Engineer: The target is a MORN repeat-containing protein from Marseilleviridae: MQKYLGTKEKFIFLSCIDTKDYEEEKARMAQQKHETFPEGKRVYFVLPNGDFHGKVSCFWLDGTKSSECIFVDGKKHGLEKTWDNRGQLLSETNWRRGKKHGQEIFWRDSRIKSFGHWKDGKKHGEHVHIFFELAIQKIFYDEGKVLKEIIL

The starting nanobody, numbered sequentially along its chain, is: QVQLVESGGGLVQAGDSLRVSCAGSGFFSNMDFYGWFRQAPGKEREFVASITKRGNTNYADSVRGRFTISRDNAESMMYLQMNSLKPEDTAVYYCAAADLERADTYPGDPGFYWGQGTQVTVSS

Here is the predicted structure of the unmutated complex.
Amino acid sequence: MQKYLGTKEKFIFLSCIDTKDYEEEKARMAQQKHETFPEGKRVYFVLPNGDFHGKVSCFWLDGTKSSECIFVDGKKHGLEKTWDNRGQLLSETNWRRGKKHGQEIFWRDSRIKSFGHWKDGKKHGEHVHIFFELAIQKIFYDEGKVLKEIIL
Amino acid sequence: QVQLVESGGGLVQAGDSLRVSCAGSGFFSNMDFYGWFRQAPGKEREFVASITKRGNTNYADSVRGRFTISRDNAESMMYLQMNSLKPEDTAVYYCAAADLERADTYPGDPGFYWGQGTQVTVSS
């Protein structure tokens, strides 16, 4: 259960993986599955070898969407979104071949808002955190290493 | 779960000093952000001072040079030393803390916490 709280179909990285014909054939082989948990349910697609391939969607018990992520050959690849049980967007995370890569934006009940960039699973560049709508922290990273912190 | 409790407020005269304290439980000693906020009657809550786990600080312009924020990790405490107090510093003072990792790890944990506040009143 720890692995899949959401998926969205990937668009940015499909052109980097395989030819168009290969990807179309693989998509045809994926089978849709459903799985129910005490806290909700998951709808996903699997290849004949059991790997997730395509959109994985998770839902709260009341049927509203809780997350959505895209898998390619068993690894997250593309945009992942999560929502609270009132339908408000909580996060957007970009993935590449199972590692965070690109922008991440995170909201938490308006008390913590964050955005920053990832490079192959490591924080890179400026990450901004806004605490309690009033206090701003900027942390600058070089591939996971903190270079400096600024408090505003 | 983290709980924050302020103490040390009271009634003082203009020009006096006062130290308010925030005791935290649980993961308080290892959080990303710590701060003091205040709210005067009829006004919105405003930022006073902040300190990060790396020791970097910031202050509102209205208190800079008069107030000092500090932490004692061994005792799980945060302090606000308030010098040269003015009547306009009269407010309820709240400690606050936030941790980004905790919010990601524990779905029922908001990742940010407020204390209940302590009253500071500065007489003319």
């Amino acid at each position: 259960m720890q692995k899949y709280l959401g998926t969205k179909e990937k668009f940015i990285f499909l052109s980097c993986i395989d030819t168009k014909d290969y990807e179309e054939e693989k998509a045809r082989m994926a089978q849709q599955k459903h799985e129910t948990f005490p806290e909700g349910k998951r709808v996903y697609f699997v290849l004949p070898n059991g790997d997730f391939h395509g959109k994985v969607s998770c839902f709260w018990l009341d049927g509203t969407k809780s997350s959505e992520c895209i898998f390619v050959d068993g690894k997250k690849h593309g945009l992942e979104k999560t929502w609270d049980n009132r339908g408000q967007l909580l996060s957007e995370t970009n993935w590449r071949r199972g590692k965070k890569h690109g922008q991440e934006i995170f909201w938490r009940d308006s008390r913590i808002k964050s955005f920053g960039h990832w490079k192959d699973g490591k924080k890179h560049g400026e990450h901004v955190h806004i605490f309690f709508e009033l206090a701003i922290q900027k942390i600058f990273y070089d591939e996971g290493k903190v270079l400096k912190e600024i408090i505003l | 779960q983290v709980q924050l409790v302020e103490s040390g407020g009271g009634l003082v005269q203009a020009g006096d000093s006062l130290r308010v304290s925030c005791a935290g439980s649980g993961f308080f000693s290892n959080m990303d952000f710590y701060g003091w906020f205040r709210q005067a009657p009829g006004k919105e809550r405003e930022f006073v001072a902040s300190i990060t786990k790396r020791g970097n600080t910031n202050y509102a312009d209205s208190v800079r040079g008069r107030f000092t924020i500090s932490r004692d990790n061994a005792e799980s405490m945060m302090y606000l030393q308030m010098n040269s107090l003015k009547p306009e510093d009269t407010a309820v003072y709240y400690c606050a803390a936030a941790d980004l990792e905790r919010a990601d790890t524990y779905p029922g944990d908001p990742g940010f916490y407020w204390g209940q506040g302590t009253q500071v009143t500065v007489s003319s």

Analyst: All structures and binding effects here are computed predictions rather than measurements.

Engineer: Does T52Y, in the binder's CDR2, give a stronger binder than the starting design?

Analyst: No, it is predicted to be far weaker. Threonine hydrogen-bonds to target E149 and rests against E149 and I151. With tyrosine, no reliable binding pose emerges, perhaps because the ring is too large for this spot.

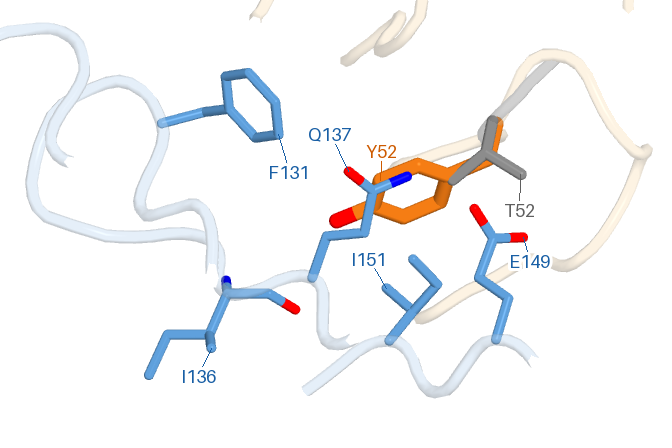
T52Y laid onto the earlier pose near target E149 and I151, with the old side chain gray, the new one orange and target residues blue. The close-ups each come from a single predicted structure, whose polar contacts are dashed; the text goes by what most predictions agree on, which may be fewer bonds.

Engineer: Does N56T, also in CDR2, bind less or more avidly?

Analyst: About equally, by prediction. Threonine keeps asparagine's hydrogen bond and packing with target E149 and adds contact with I151, to no clear benefit. The starting design stays.

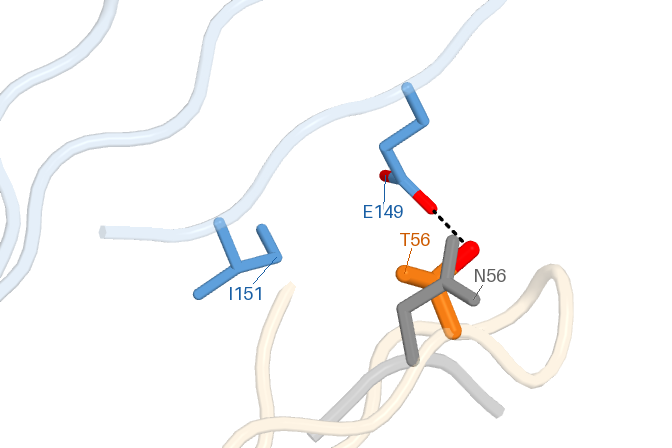
N56T beside target E149 and I151.

Engineer: Does T52N make the binder weaker?

Analyst: Yes, weaker in the prediction. Asparagine can form hydrogen bonds, but its complex is too uncertain to assign contacts. Since tyrosine also loses, threonine's compact, branched shape may be what suits target E149 and I151.

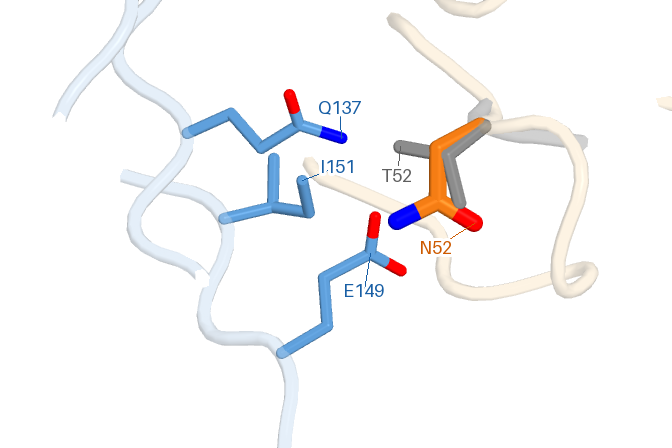
T52N laid onto the earlier pose near target Q137, E149 and I151.

Engineer: Is the R54D variant, again in CDR2, stronger?

Analyst: No, its predicted binding is far weaker. Arginine forms a salt bridge with target E149, whereas the variant has no convincing pose. Aspartate probably replaces that attraction with repulsion.

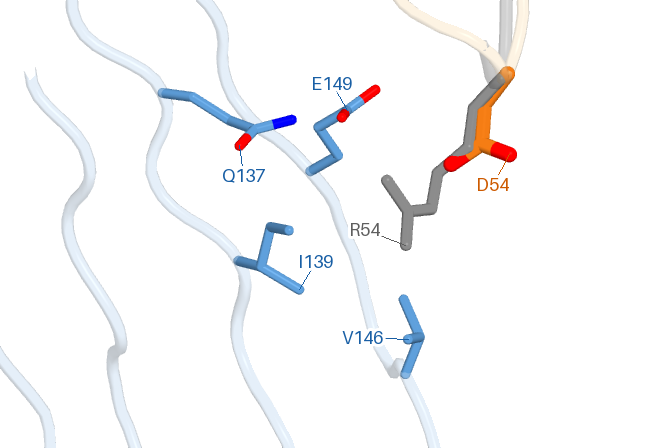
R54D laid onto the earlier pose near target Q137, I139, V146 and E149.

Engineer: Do D109S and Y113V together, in CDR3, lower or raise affinity?

Analyst: They lower the predicted affinity. Binder D109 only grazes target R108, and binder Y113 grazes target F132. The variant's placement is uncertain, and such faint contacts neither explain the loss nor single out a substitution.

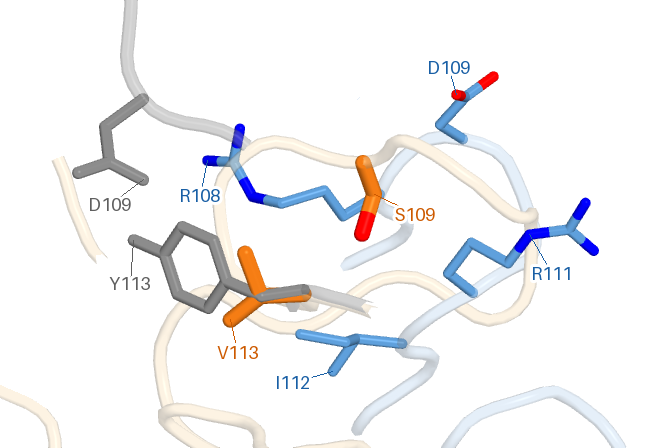
D109S and Y113V laid onto the earlier pose near target R108, D109, R111 and I112.

Engineer: Does M31A in CDR1, with N58Y in CDR2, weaken binding?

Analyst: No, the prediction is about equivalent. Neither residue at binder position 31 makes lasting target contact, and tyrosine at 58 lies against target I151 and L152 just as asparagine does. Neither is carried forward.

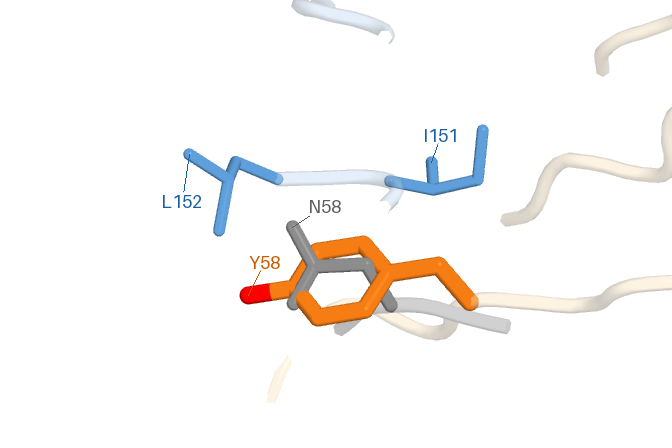
N58Y beside target I151 and L152.

Engineer: Is a variant with D32F in CDR1 and F112Y in CDR3 stronger?

Analyst: No, it is modelled as far weaker, with no dependable pose. Binder D32 originally brushes target Q137, while binder F112 sits against target R111, I112 and F132. A hydroxyl might be awkward among those contacts, but the new ring at 32 could equally be responsible.

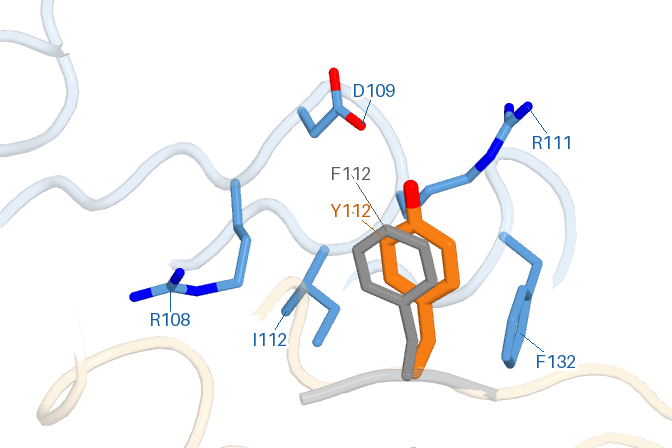
F112Y laid onto the earlier pose near target R108, D109, R111, I112 and F132.

Engineer: Does D32N with Y113V bind less or more tightly?

Analyst: Far less tightly, by prediction, and its pose is unresolved. The original residues only skim target Q137 and F132, respectively. They might help shape the binder's loops, but this trial cannot separate their effects.

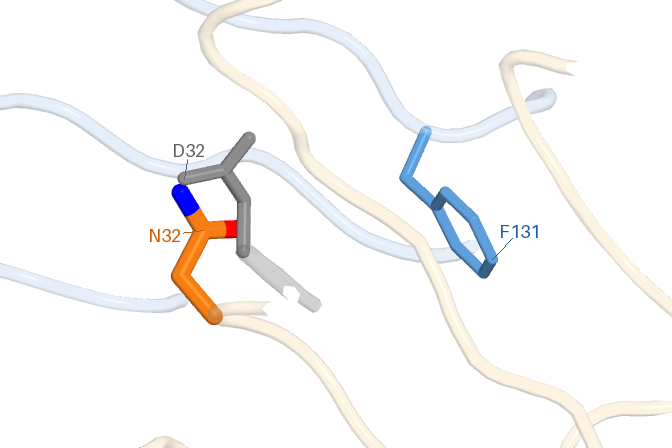
D32N near target F131.

Engineer: Do L100N and A103E, both in CDR3, make it weaker?

Analyst: No, it is predicted to be stronger. Asparagine keeps leucine's packing against target H129 and F131 and adds hydrogen bonds to H129 and Q137. Where alanine just reaches target R108, glutamate forms salt bridges with R108 and K113. Binder E101 also gains one with target K123. Either substitution could be helping, and both enter the best design so far.

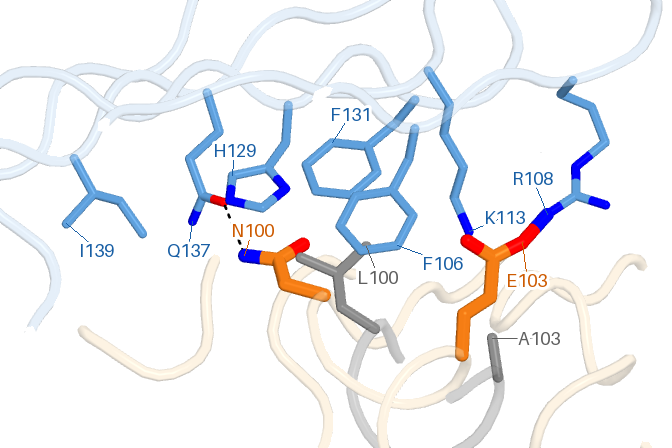
L100N and A103E among target F106, R108, K113, H129, F131, Q137 and I139.

Engineer: Is adding P110Q, in CDR3, stronger than the best design so far?

Analyst: Yes, stronger in the prediction. Glutamine retains proline's backbone hydrogen bond to target K113 and adds packing against R108 and K113. Binder E103 and G108 gain hydrogen bonds to target S114 and R108, respectively, and binder F112 trades contact with target R108 for F131. Removing the rigid proline may let the loop settle better. P110Q is carried forward.

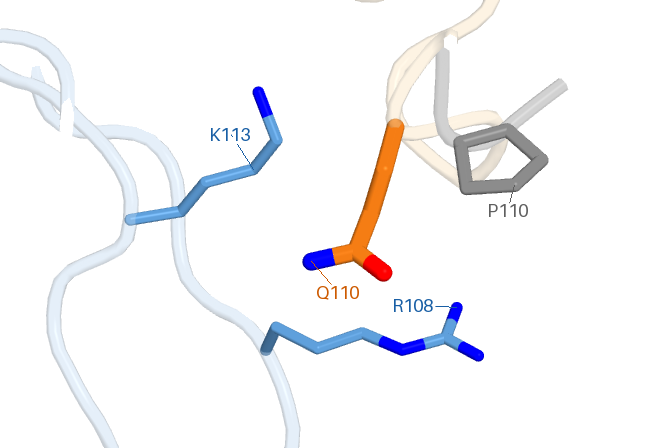
P110Q beside target R108 and K113.

Engineer: Does E103A, restoring the original alanine, lower or raise affinity?

Analyst: It raises the predicted affinity. Glutamate's salt bridge with target K113, hydrogen bond to S114 and packing on F106 give way to a backbone hydrogen bond with K113. Binder D104 takes over the F106 and S114 contacts and escapes the like charge of target E104, while binder N100 regains its hydrogen bond to target H129.

That rearrangement appears to outweigh the losses, which include contacts from binder G108 and Q110 to target R108. The best design so far now carries just L100N and P110Q.

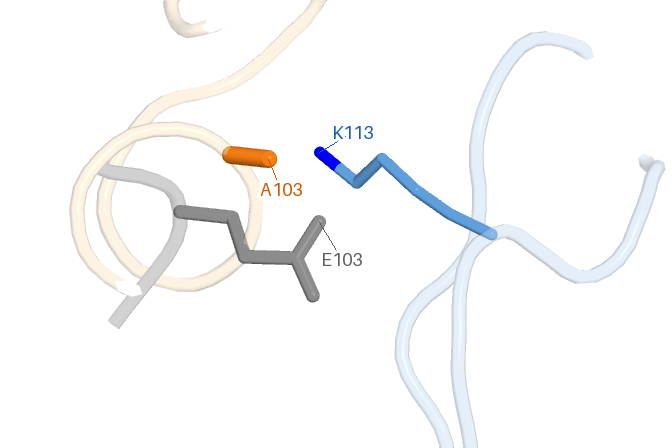
E103A beside target K113, with the old binder laid onto the new pose.

Engineer: Do N56I in CDR2 and F112I in CDR3 weaken it?

Analyst: Yes, greatly, in the prediction, leaving no credible pose. Isoleucine's side chain cannot supply binder N56's hydrogen bond to target E149, and it lacks the ring that binder F112 sets against target K113, F131 and F132. Either loss could matter.

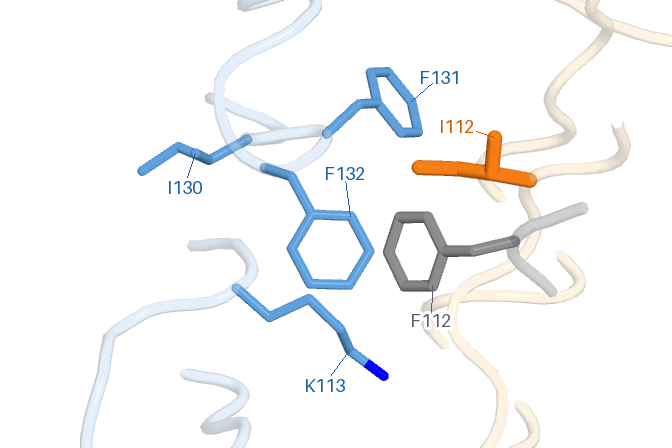
F112I near target K113, I130, F131 and F132.

Engineer: Is the D104N variant, in CDR3, stronger?

Analyst: No, it is expected to bind far more weakly. Aspartate lies against target F106 and hydrogen-bonds to S114, while the variant cannot be placed reliably. The side chains are similar in size, so the negative charge probably matters, perhaps by making a better hydrogen-bond acceptor.

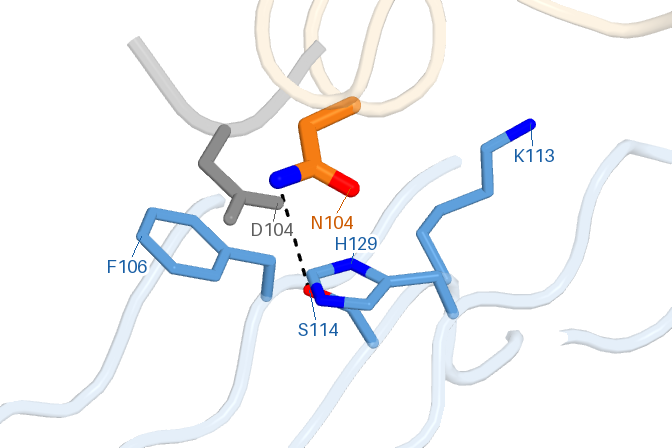
D104N near target F106, K113, S114 and H129.

Engineer: Does D32S in CDR1, with G108D in CDR3, bind less or more avidly?

Analyst: Less avidly, by prediction. Serine grazes target Q137 as aspartate does. Binder G108 lightly touches target R108 and K113, but its replacement makes no stable contact despite the complementary charge. The loop may need glycine's flexibility, though D32S could also contribute.

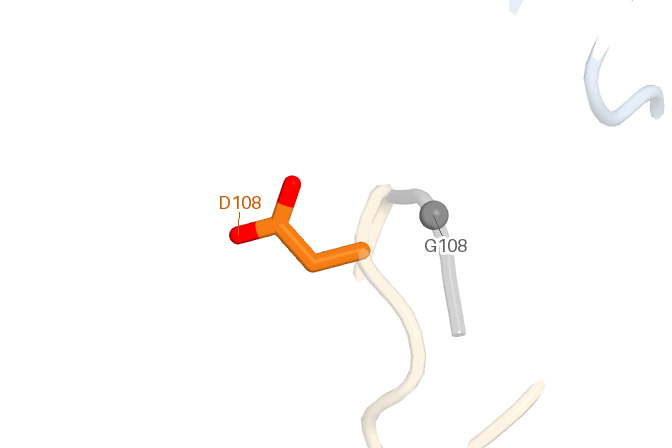
G108D, with no target residue close enough to be drawn.

Engineer: Does N56H, in CDR2, make the binder weaker?

Analyst: No, predicted binding is about the same. Histidine preserves the hydrogen bond to target E149, as threonine does, suggesting that several polar side chains can serve. Asparagine stays.

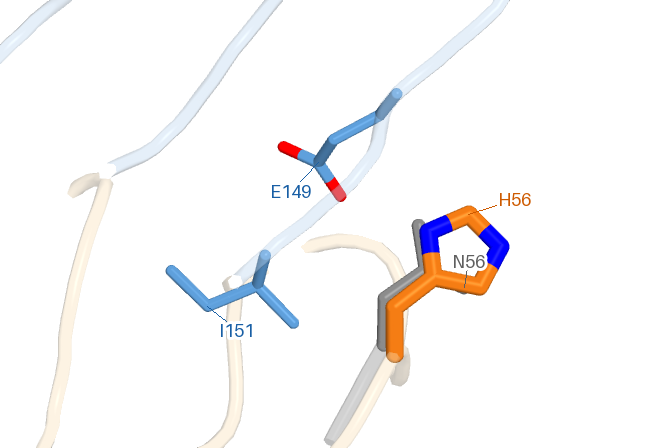
N56H beside target E149 and I151.

Engineer: Is the S50I variant, also in CDR2, stronger?

Analyst: No, it is computed to be far weaker. Isoleucine presses against target I151, which serine hardly reaches, and binder F47, N58 and D104 gain contacts. However, binder F33 loses its packing against target F132, A135 and I151. The added bulk seems to displace a more valuable aromatic contact.

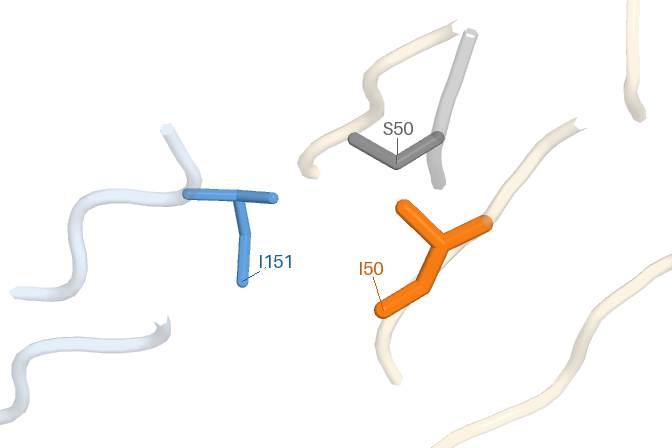
S50I beside target I151.

Engineer: Which design is best overall?

Analyst: The one with L100N and P110Q. Its predicted binding is far better than the starting design's, with moderate confidence in the interface: QVQLVESGGGLVQAGDSLRVSCAGSGFFSNMDFYGWFRQAPGKEREFVASITKRGNTNYADSVRGRFTISRDNAESMMYLQMNSLKPEDTAVYYCAAADNERADTYPGDQGFYWGQGTQVTVSS

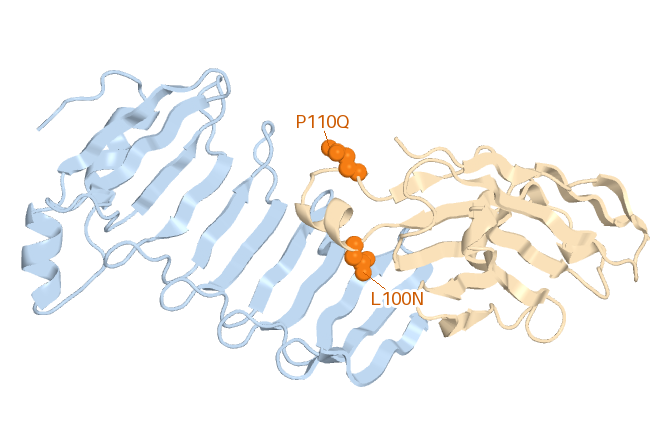
The final complex, with the target pale blue, the binder pale orange and side chains that differ from the start as orange spheres.

Engineer: What does this target want from a binder?

Analyst: The predictions favor a nonpolar core around target F131, F132 and L134, supplied by binder F33, F37, A96, A98, F112 and W114. Target E149 is best met by threonine at binder position 52, a positive charge at 54 and a hydrogen-bonding side chain at 56.

In CDR3, they favor aspartate at 104 against target F106 and S114, alanine over glutamate at 103, and glutamine over proline at 110, although that glutamine keeps no steady contact in the final model. Asparagine at 100 fits target H129 and Q137, but is never tested alone.

They disfavor bulk at binder positions 50 and 52, an acid at 54 and a neutral amide at 104. Changes to binder D32, G108, D109, F112 and Y113 also call for caution, though those losses all come from paired substitutions.